Client: What is the target, and where is the binder meant to sit?

Consultant: It is tRNA 2-thiouridine synthesizing protein A from Rhodospirillaceae. The binder, a nanobody, is modelled against a strand, the loops flanking it and a nearby helix, where charged and hydrophobic side chains mix.

Client: Here are the sequences.

Target: MTATDPPNADRTADRVLDARDLRCPLPVLRARKVLVGMEAGAVLEVCANDPASVEDFRRFCEQGAADLVAQHAEGDGLYRHWLRRRPA

Starting nanobody: QVQLVETGGGLVQAGGSLRLSCAASGSTLSDYNAGWFRQAPGKEREFVATIFWGGGRTYYADSVKGRFTISRDNGKNMVYLQMHSLKPEDTAIYYCAADEEYIIRNPKDAAYWGQGTQVTVSS

Computed backbone of the complex, before any changes:
């Protein structure tokens, strides 16, 4: 997986949560807490270095907690997840 | 708990270079994501550059990309902004900012701020 096109996603994210050094399930738990405080339609980017975060955020969004906008593996151990806050 | 002090501002001719320094005290800056913002008279504070803790990843505002470089020296507890090819439009007060929980992108991401250093670019 290569980092393509999401450079523009940096400009669409309203906040960027630094979840590096957190392991499953902490990145998801922190993202949920941040999302609750954001306005509907806002985008949260989450930076993680746990490979499990890819599947964890996919499942998090499949369960209806947020809309999954994009995911990217950067090639240096960084994983980026863009989550859109759903309407209340 | 971290205090930030910017230095290195001044008057420079268009096309010139300056290096801004941000010295941290009271805590180890290596644990912080850091960034630079700037504010011209009558404008809102705008993002310039960010650097992740760990020193590897950086991002820049489109207006400075290719001309400015953010870096850090954790051994000296310092963050830097190297500015090249300066333009009159770069004239502003430059602020160093830091945070433990967020990557610095917007002013609301930073818990700690320096007092600012003036950069003036004459034509």
């Amino acid at each position: 997986m290569t980092a393509t096109d999401p450079p523009n996603a940096d400009r669409t994210a309203d906040r960027v949560l630094d979840a590096r050094d957190l392991r499953c399930p902490l990145p998801v738990l922190r993202a949920r807490k941040v999302l609750v405080g954001m306005e509907a339609g806002a985008v949260l980017e989450v930076c993680a270095n746990d490979p499990a975060s890819v599947e964890d955020f996919r499942r998090f969004c499949e369960q209806g907690a947020a809309d999954l906008v994009a995911q990217h593996a950067e090639g240096d151990g960084l994983y980026r997840h863009w989550l859109r806050r759903r309407p209340a | 708990q971290v205090q930030l002090v910017e230095t290195g501002g001044g008057l420079v001719q268009a096309g010139g270079s300056l290096r801004l320094s941000c010295a941290a005290s009271g805590s180890t800056l290596s644990d912080y994501n850091a960034g630079w913002f700037r504010q011209a008279p009558g404008k809102e504070r705008e993002f310039v550059a960010t650097i992740f803790w760990g020193g590897g990843r950086t991002y820049y505002a489109d207006s400075v990309k290719g001309r400015f470089t953010i870096s850090r020296d954790n051994g000296k507890n310092m963050v830097y902004l190297q500015m090249h090819s300066l333009k009159p439009e770069d004239t502003a007060i430059y602020y160093c900012a830091a945070d433990e929980e967020y990557i610095i992108r917007n002013p609301k991401d930073a818990a700690y701020w320096g007092q600012g250093t003036q950069v003036t670019v004459s034509s």

How do they meet?

Consultant: The structures and every shift in binding come from computation, not experiment. Numbering runs sequentially along each chain, without an antibody scheme. In the binder's CDR3, E101 and I103 pair backbone to backbone with target D18 and V16, while CDR1 and CDR2 reach target D18 and R20. Each trial is compared with the parent, the best design so far.

Client: Trial 1 makes W53E and I103V. In CDR2, W53 hydrogen-bonds to target D18 and, through backbone, R20, and rests against R20 and D21. I103 lies against target V16 and D18. What happens?

Consultant: Predicted binding is weaker, and no reliable pose emerges. A glutamate may be repelled by the two target aspartates, though the replacements aren't tested separately.

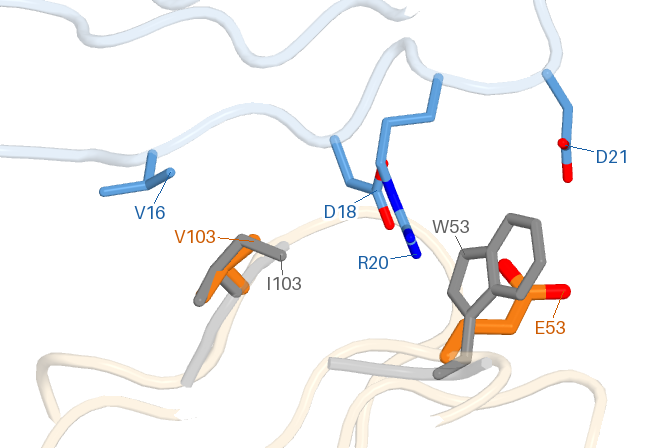
W53E and I103V, with old side chains gray, new ones orange, and target V16, D18, R20 and D21 blue. Each close-up shows one of several predicted models, with close polar atoms joined by dashes; some don't hold up in repeat predictions, and the text doesn't count them.

Client: Trial 2 pairs I103V with N33Y. N33, in CDR1, hydrogen-bonds to target D18 and R20.

Consultant: This underperforms badly in silico. The model cannot place the binder with confidence, so I can only suggest that tyrosine is too bulky for the asparagine's space.

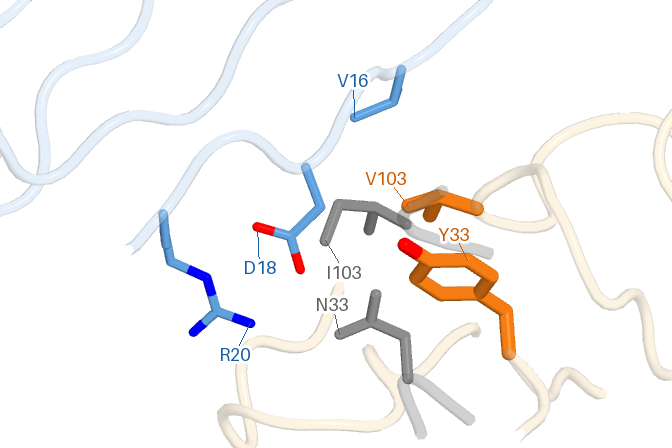
I103V and N33Y beside target V16, D18 and R20.

Client: Trial 3 changes the same two residues, facing target V16, D18 and R20, with N33S and I103E.

Consultant: It is far less likely to bind, by the model, and has no dependable pose. Serine may fit less well than asparagine, and glutamate would bring negative charge near target D18. Either could matter.

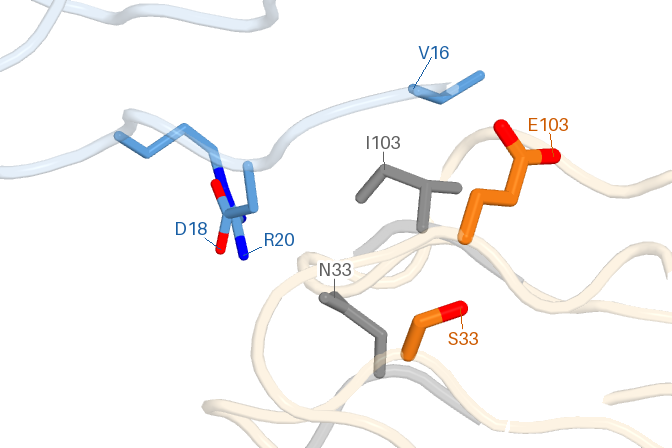
I103E and N33S with target V16, D18 and R20.

Client: Trial 4 makes E100K and R105L in CDR3. E100 only grazes target D18. R105 lies against target D10 and V16 and forms a salt bridge with E45.

Consultant: Predicted binding is stronger, so both enter the parent. The pose moves: L105 keeps the V16 contact without the bridge, K100 still just grazes D18, and binder K108 comes near the like-charged target R15. Removing an acid near D18 may help, as may leucine's hydrophobic match with V16, but neither is isolated.

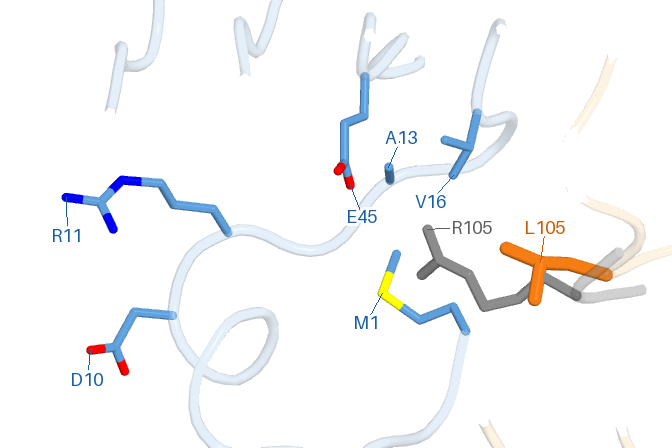
R105L among target D10, R11, A13, V16 and E45.

Client: Trial 5 tries Y59G and I103Q. Y59, in CDR2, brushes target D5 and R80, while I103 still meets V16 and D18.

Consultant: Predicted binding is essentially unchanged, and the parent stays. In an adjusted pose, G59 has no lasting contact and binder R57 leaves target L78. Q103 loses the D18 packing but retains both packing and backbone pairing with V16, which may be that position's main job.

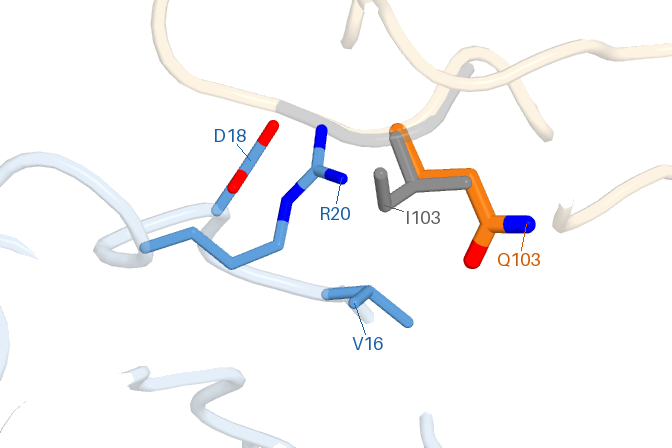
I103Q next to target V16, D18 and R20.

Client: Trial 6 is W53H alone. In this parent, the tryptophan hydrogen-bonds to target D18, leans on R20 and has a backbone hydrogen bond there.

Consultant: It outperforms the parent in silico and is carried forward. The binder resettles, with H53 keeping those contacts and adding a hydrogen bond to R20. A smaller, more polar side chain seems to suit this charged patch.

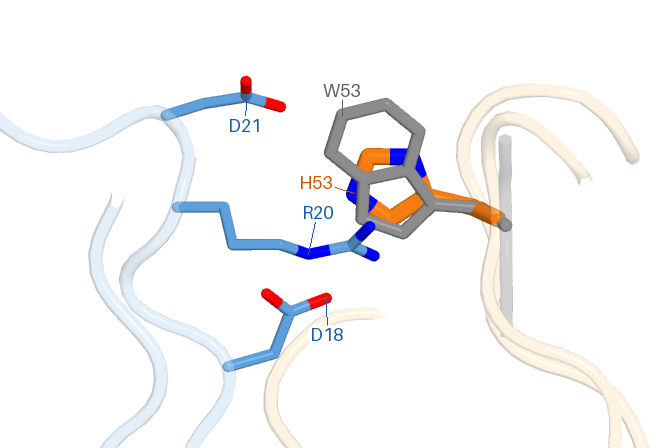
W53H facing target D18, R20 and D21.

Client: Trial 7 combines K100R and Y102E in CDR3. K100 hardly reaches target D18, and Y102 rests on target R15, L17 and V34.

Consultant: Predicted binding is much weaker, with no trustworthy pose. L17 and V34 are hydrophobic, and burying a carboxylate against them would probably be costly, although K100R may contribute.

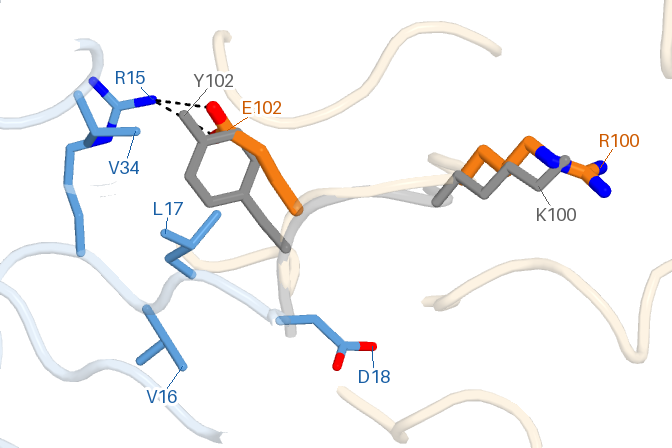
Y102E and K100R near target R15, L17, D18 and V34.

Client: What about trial 8, D109K? That CDR3 aspartate forms a salt bridge with target R15.

Consultant: The model makes it far less likely to bind and finds no convincing pose. As a lone replacement, it pins the loss on position 109. Presumably attraction to R15 becomes repulsion.

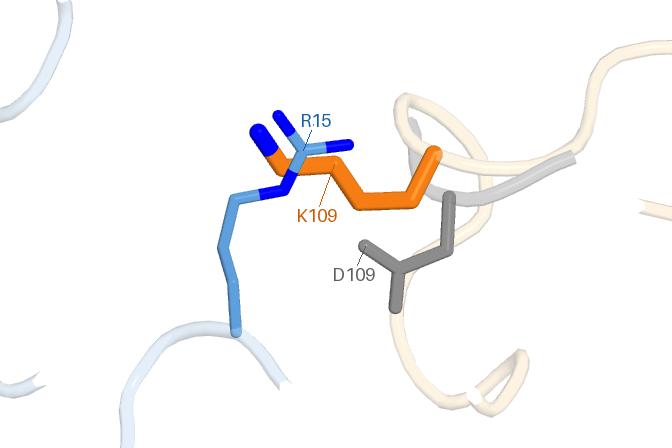
D109K laid onto the parent's pose, beside target R15.

Client: Trial 9 makes Y102A and D109E, changing the ring on target R15, L17 and V34 and the acid bridging to R15.

Consultant: It underperforms by a wide margin in silico, and its placement is uncertain. Alanine would leave the hydrophobic patch largely uncovered. Glutamate preserves the charge, but whether its extra length is tolerated can't be told from this pair.

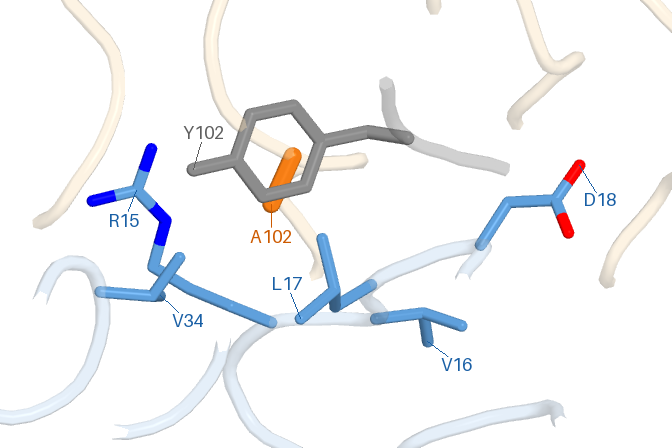
Y102A with target R15, L17 and V34.

Client: Trial 10 puts Y102A with R57H. R57, in CDR2, bridges to target D76 and lies against L78.

Consultant: Predicted binding is again far weaker, without a settled pose. Both designs containing A102 fare poorly, which hints at a need for bulk there. Histidine, shorter and mostly neutral, would probably also give up the salt bridge.

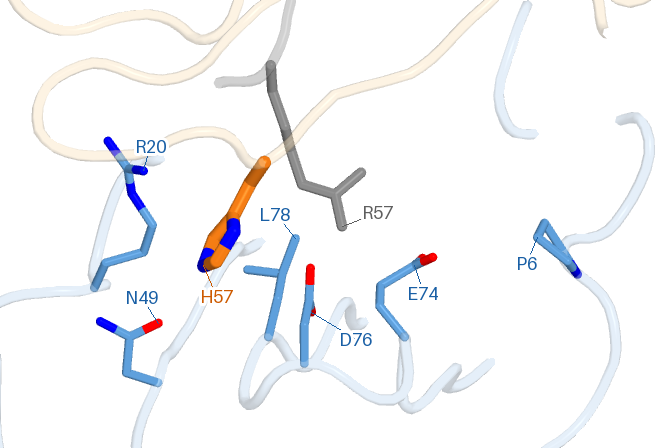
R57H near target E74, D76 and L78.

Client: Trial 11 makes R57F, Y102F, I103F and L105M. On the target, R57 meets D76 and L78, Y102 covers R15, L17 and V34, I103 meets V16 and D18, and L105 now just skims V16.

Consultant: This is much less likely to bind, by the model. In a shifted pose, F57 merely brushes target T4 and M105 has no stable partner. F102 keeps the tyrosine's contacts, and F103 adds target R20 and C47. Extra packing is thus no guarantee of improvement. The lost salt bridge may matter, but four replacements blur the cause.

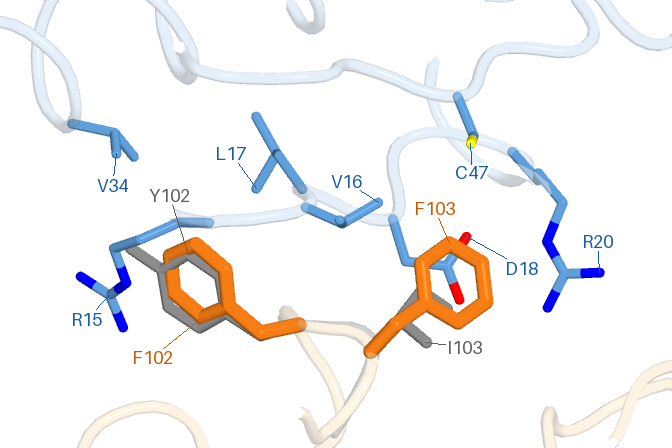
Y102F and I103F against target R15, V16, L17, D18, R20, V34 and C47.

Client: Trial 12 is R57S with Y102F, again changing the partner of target D76 and L78 and the ring over L17 and V34.

Consultant: Predicted binding weakens. The binder moves, and S57 makes no sustained contact, while F102 packs as tyrosine does. That points toward the missing arginine, without proving it.

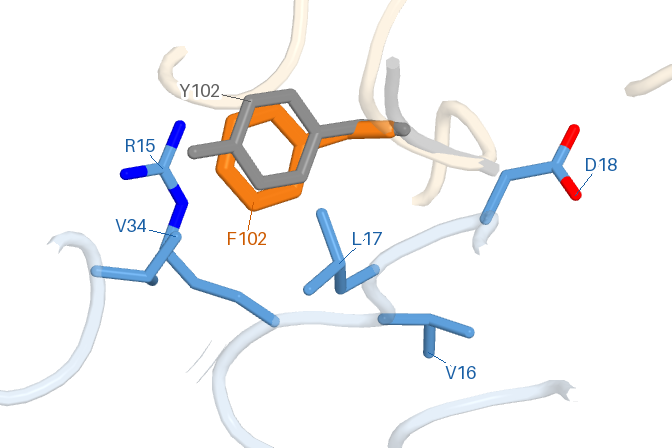
Y102F beside target R15, L17 and V34.

Client: Trial 13 joins Y102F to N33P, replacing the asparagine that hydrogen-bonds to target D18 and R20.

Consultant: In silico it underperforms heavily. F102 holds its contacts, binder H53 gains packing against D18, and binder K108's charge is no longer close to target R15, but P33 has no steady contact. Proline lacks the amide side chain and may distort CDR1, making it the likelier cause.

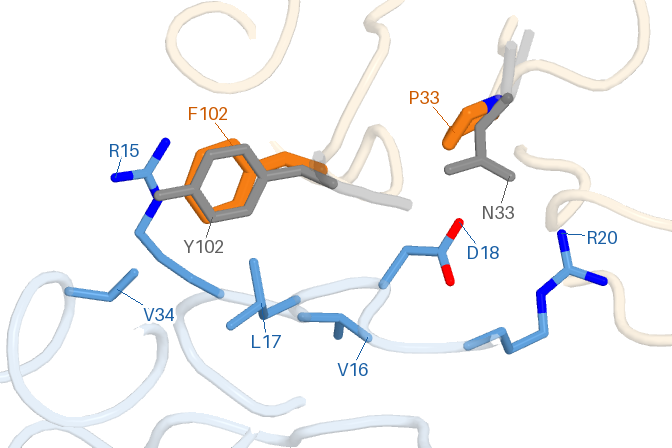
Y102F and N33P with target R15, L17, D18, R20 and V34.

Client: Trial 14 makes K100Y and D109Y, at the fringe of target D18 and at the salt bridge to R15.

Consultant: Predicted binding drops sharply, and no pose is reliable enough to read. Tyrosine cannot supply the charge that pairs with R15, a plausible cause, though either new ring might also crowd the loop.

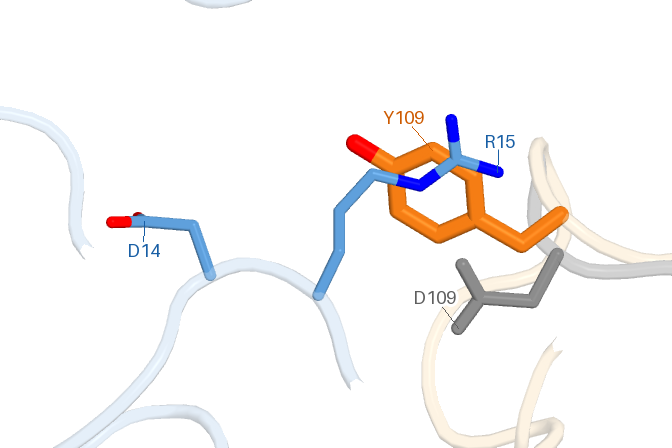
D109Y laid onto the parent's pose, near target D14 and R15.

Client: Trial 15 tries H53K and D109Q. H53 hydrogen-bonds to target D18 and R20 and rests on R20, and D109 pairs with R15.

Consultant: By the model, it is far less likely to bind. The pose changes, and K53 retains only the backbone hydrogen bond to R20. Q109 hydrogen-bonds to the target's D14 backbone and lies against R15 and V16, with no salt bridge. Binder I103 gains target C47, while binder K108 stops packing against R15. I suspect the lost charge at 109, but this pair can't establish it.

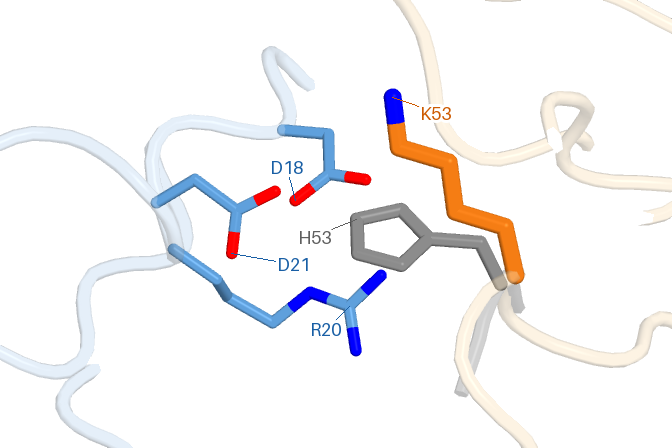
H53K beside target D18, R20 and D21.

Client: Trial 16 makes F52I and Y59E in CDR2, plus Y102F and I103V. On the target, F52 touches R20, Y59 now touches P6, Y102 covers R15, L17 and V34, and I103 meets V16 and D18.

Consultant: It outperforms the parent in silico, and all four are kept. I52 and F102 preserve their predecessors' contacts, and V103 holds V16 but not D18. E59 sits near target D10, an unfavorable pairing of charges. As the pose shifts, binder R57 leaves target L78 and gains a salt bridge to E45. That bridge may help, but the contacts single out no replacement.

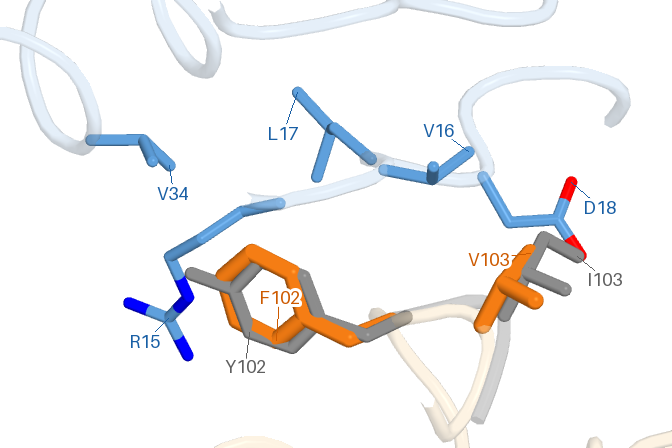
Y102F and I103V along target R15, V16, L17, D18 and V34.

Client: Trial 17 makes N33S, F102T, V103L and L105P. N33 now hydrogen-bonds only to target D18. F102 covers target R15, L17 and V34, V103 pairs with V16, and L105 brushes A13 and V16.

Consultant: Predicted binding is much weaker, and the binder has no clear placement. Threonine offers less hydrophobic surface, proline may bend CDR3, and serine may disturb CDR1. Their shares are unknown.

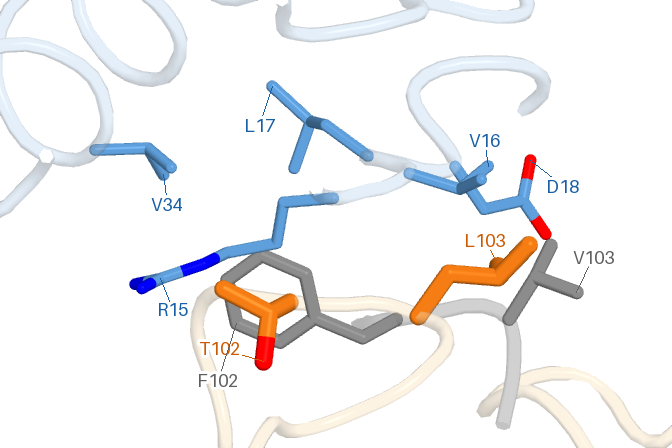
F102T and V103L near target R15, V16, L17 and V34.

Client: Trial 18 combines H53K and F102L. H53 hydrogen-bonds to target D18 and R20, and F102 rests on R15, L17 and V34.

Consultant: This one is more likely to bind, by the model, and becomes the parent. K53 forms salt bridges with target D18 and D21 and keeps the backbone hydrogen bond to R20. L102 covers L17 and V34 without R15. Binder I52 gains packing on D18, while N33 loses its hydrogen bond there. The new bridges plausibly help, though leucine may too. H53K also appears in trial 15, so its value seems to depend on the surrounding sequence, perhaps on keeping D109.

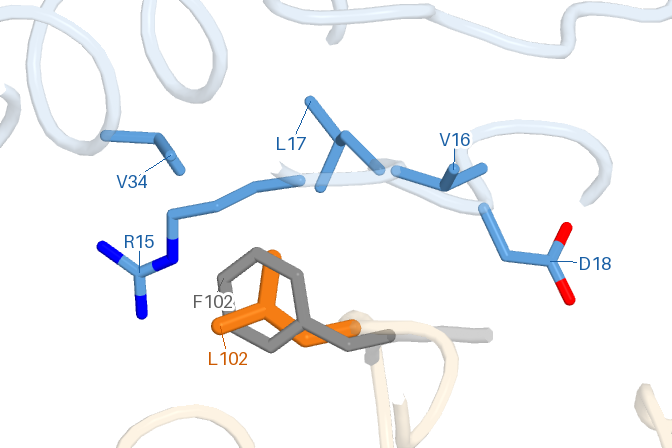
F102L with target R15, L17 and V34.

Client: Which design comes out best overall?

Consultant: The one from trial 18, with a confidently modelled interface and far stronger predicted binding than the start. It carries F52I, W53K, Y59E, E100K, Y102L, I103V and R105L.

Its sequence is: QVQLVETGGGLVQAGGSLRLSCAASGSTLSDYNAGWFRQAPGKEREFVATIIKGGGRTEYADSVKGRFTISRDNGKNMVYLQMHSLKPEDTAIYYCAADKELVILNPKDAAYWGQGTQVTVSS

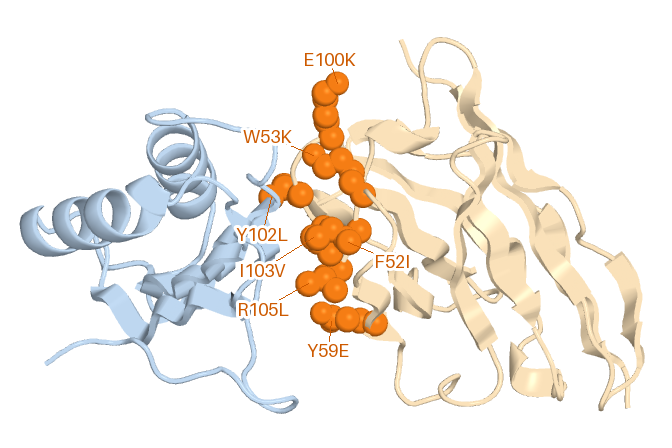
The whole final complex, with the target pale blue, the binder pale orange and side chains that differ from the start as orange spheres.

Client: So what does this target want from a binder?

Consultant: The predictions favor a CDR3 that pairs with the target strand, through the backbones of binder positions 101 and 103 against D18 and V16. They favor a sizeable hydrophobic side chain at 102 over target L17 and V34, not necessarily aromatic, and accommodate aliphatic ones at 52, 103 and 105. Binder N106 and K108, never varied, add hydrogen bonds to target D14 and R15.

Around that core they favor complementary charges: binder D109 with target R15, E101 with R30, K53 with D18 and D21, and R57 with an acid such as E45.

They argue against acids at 53, 102 or 103, small residues at 102, and replacing D109, R57 or N33. Every design altering N33 fares poorly, though its hydrogen bonds are absent at the end, so it may also shape the loop. Most of these warnings rest on combined replacements, and only the one against reversing the charge at 109 is isolated.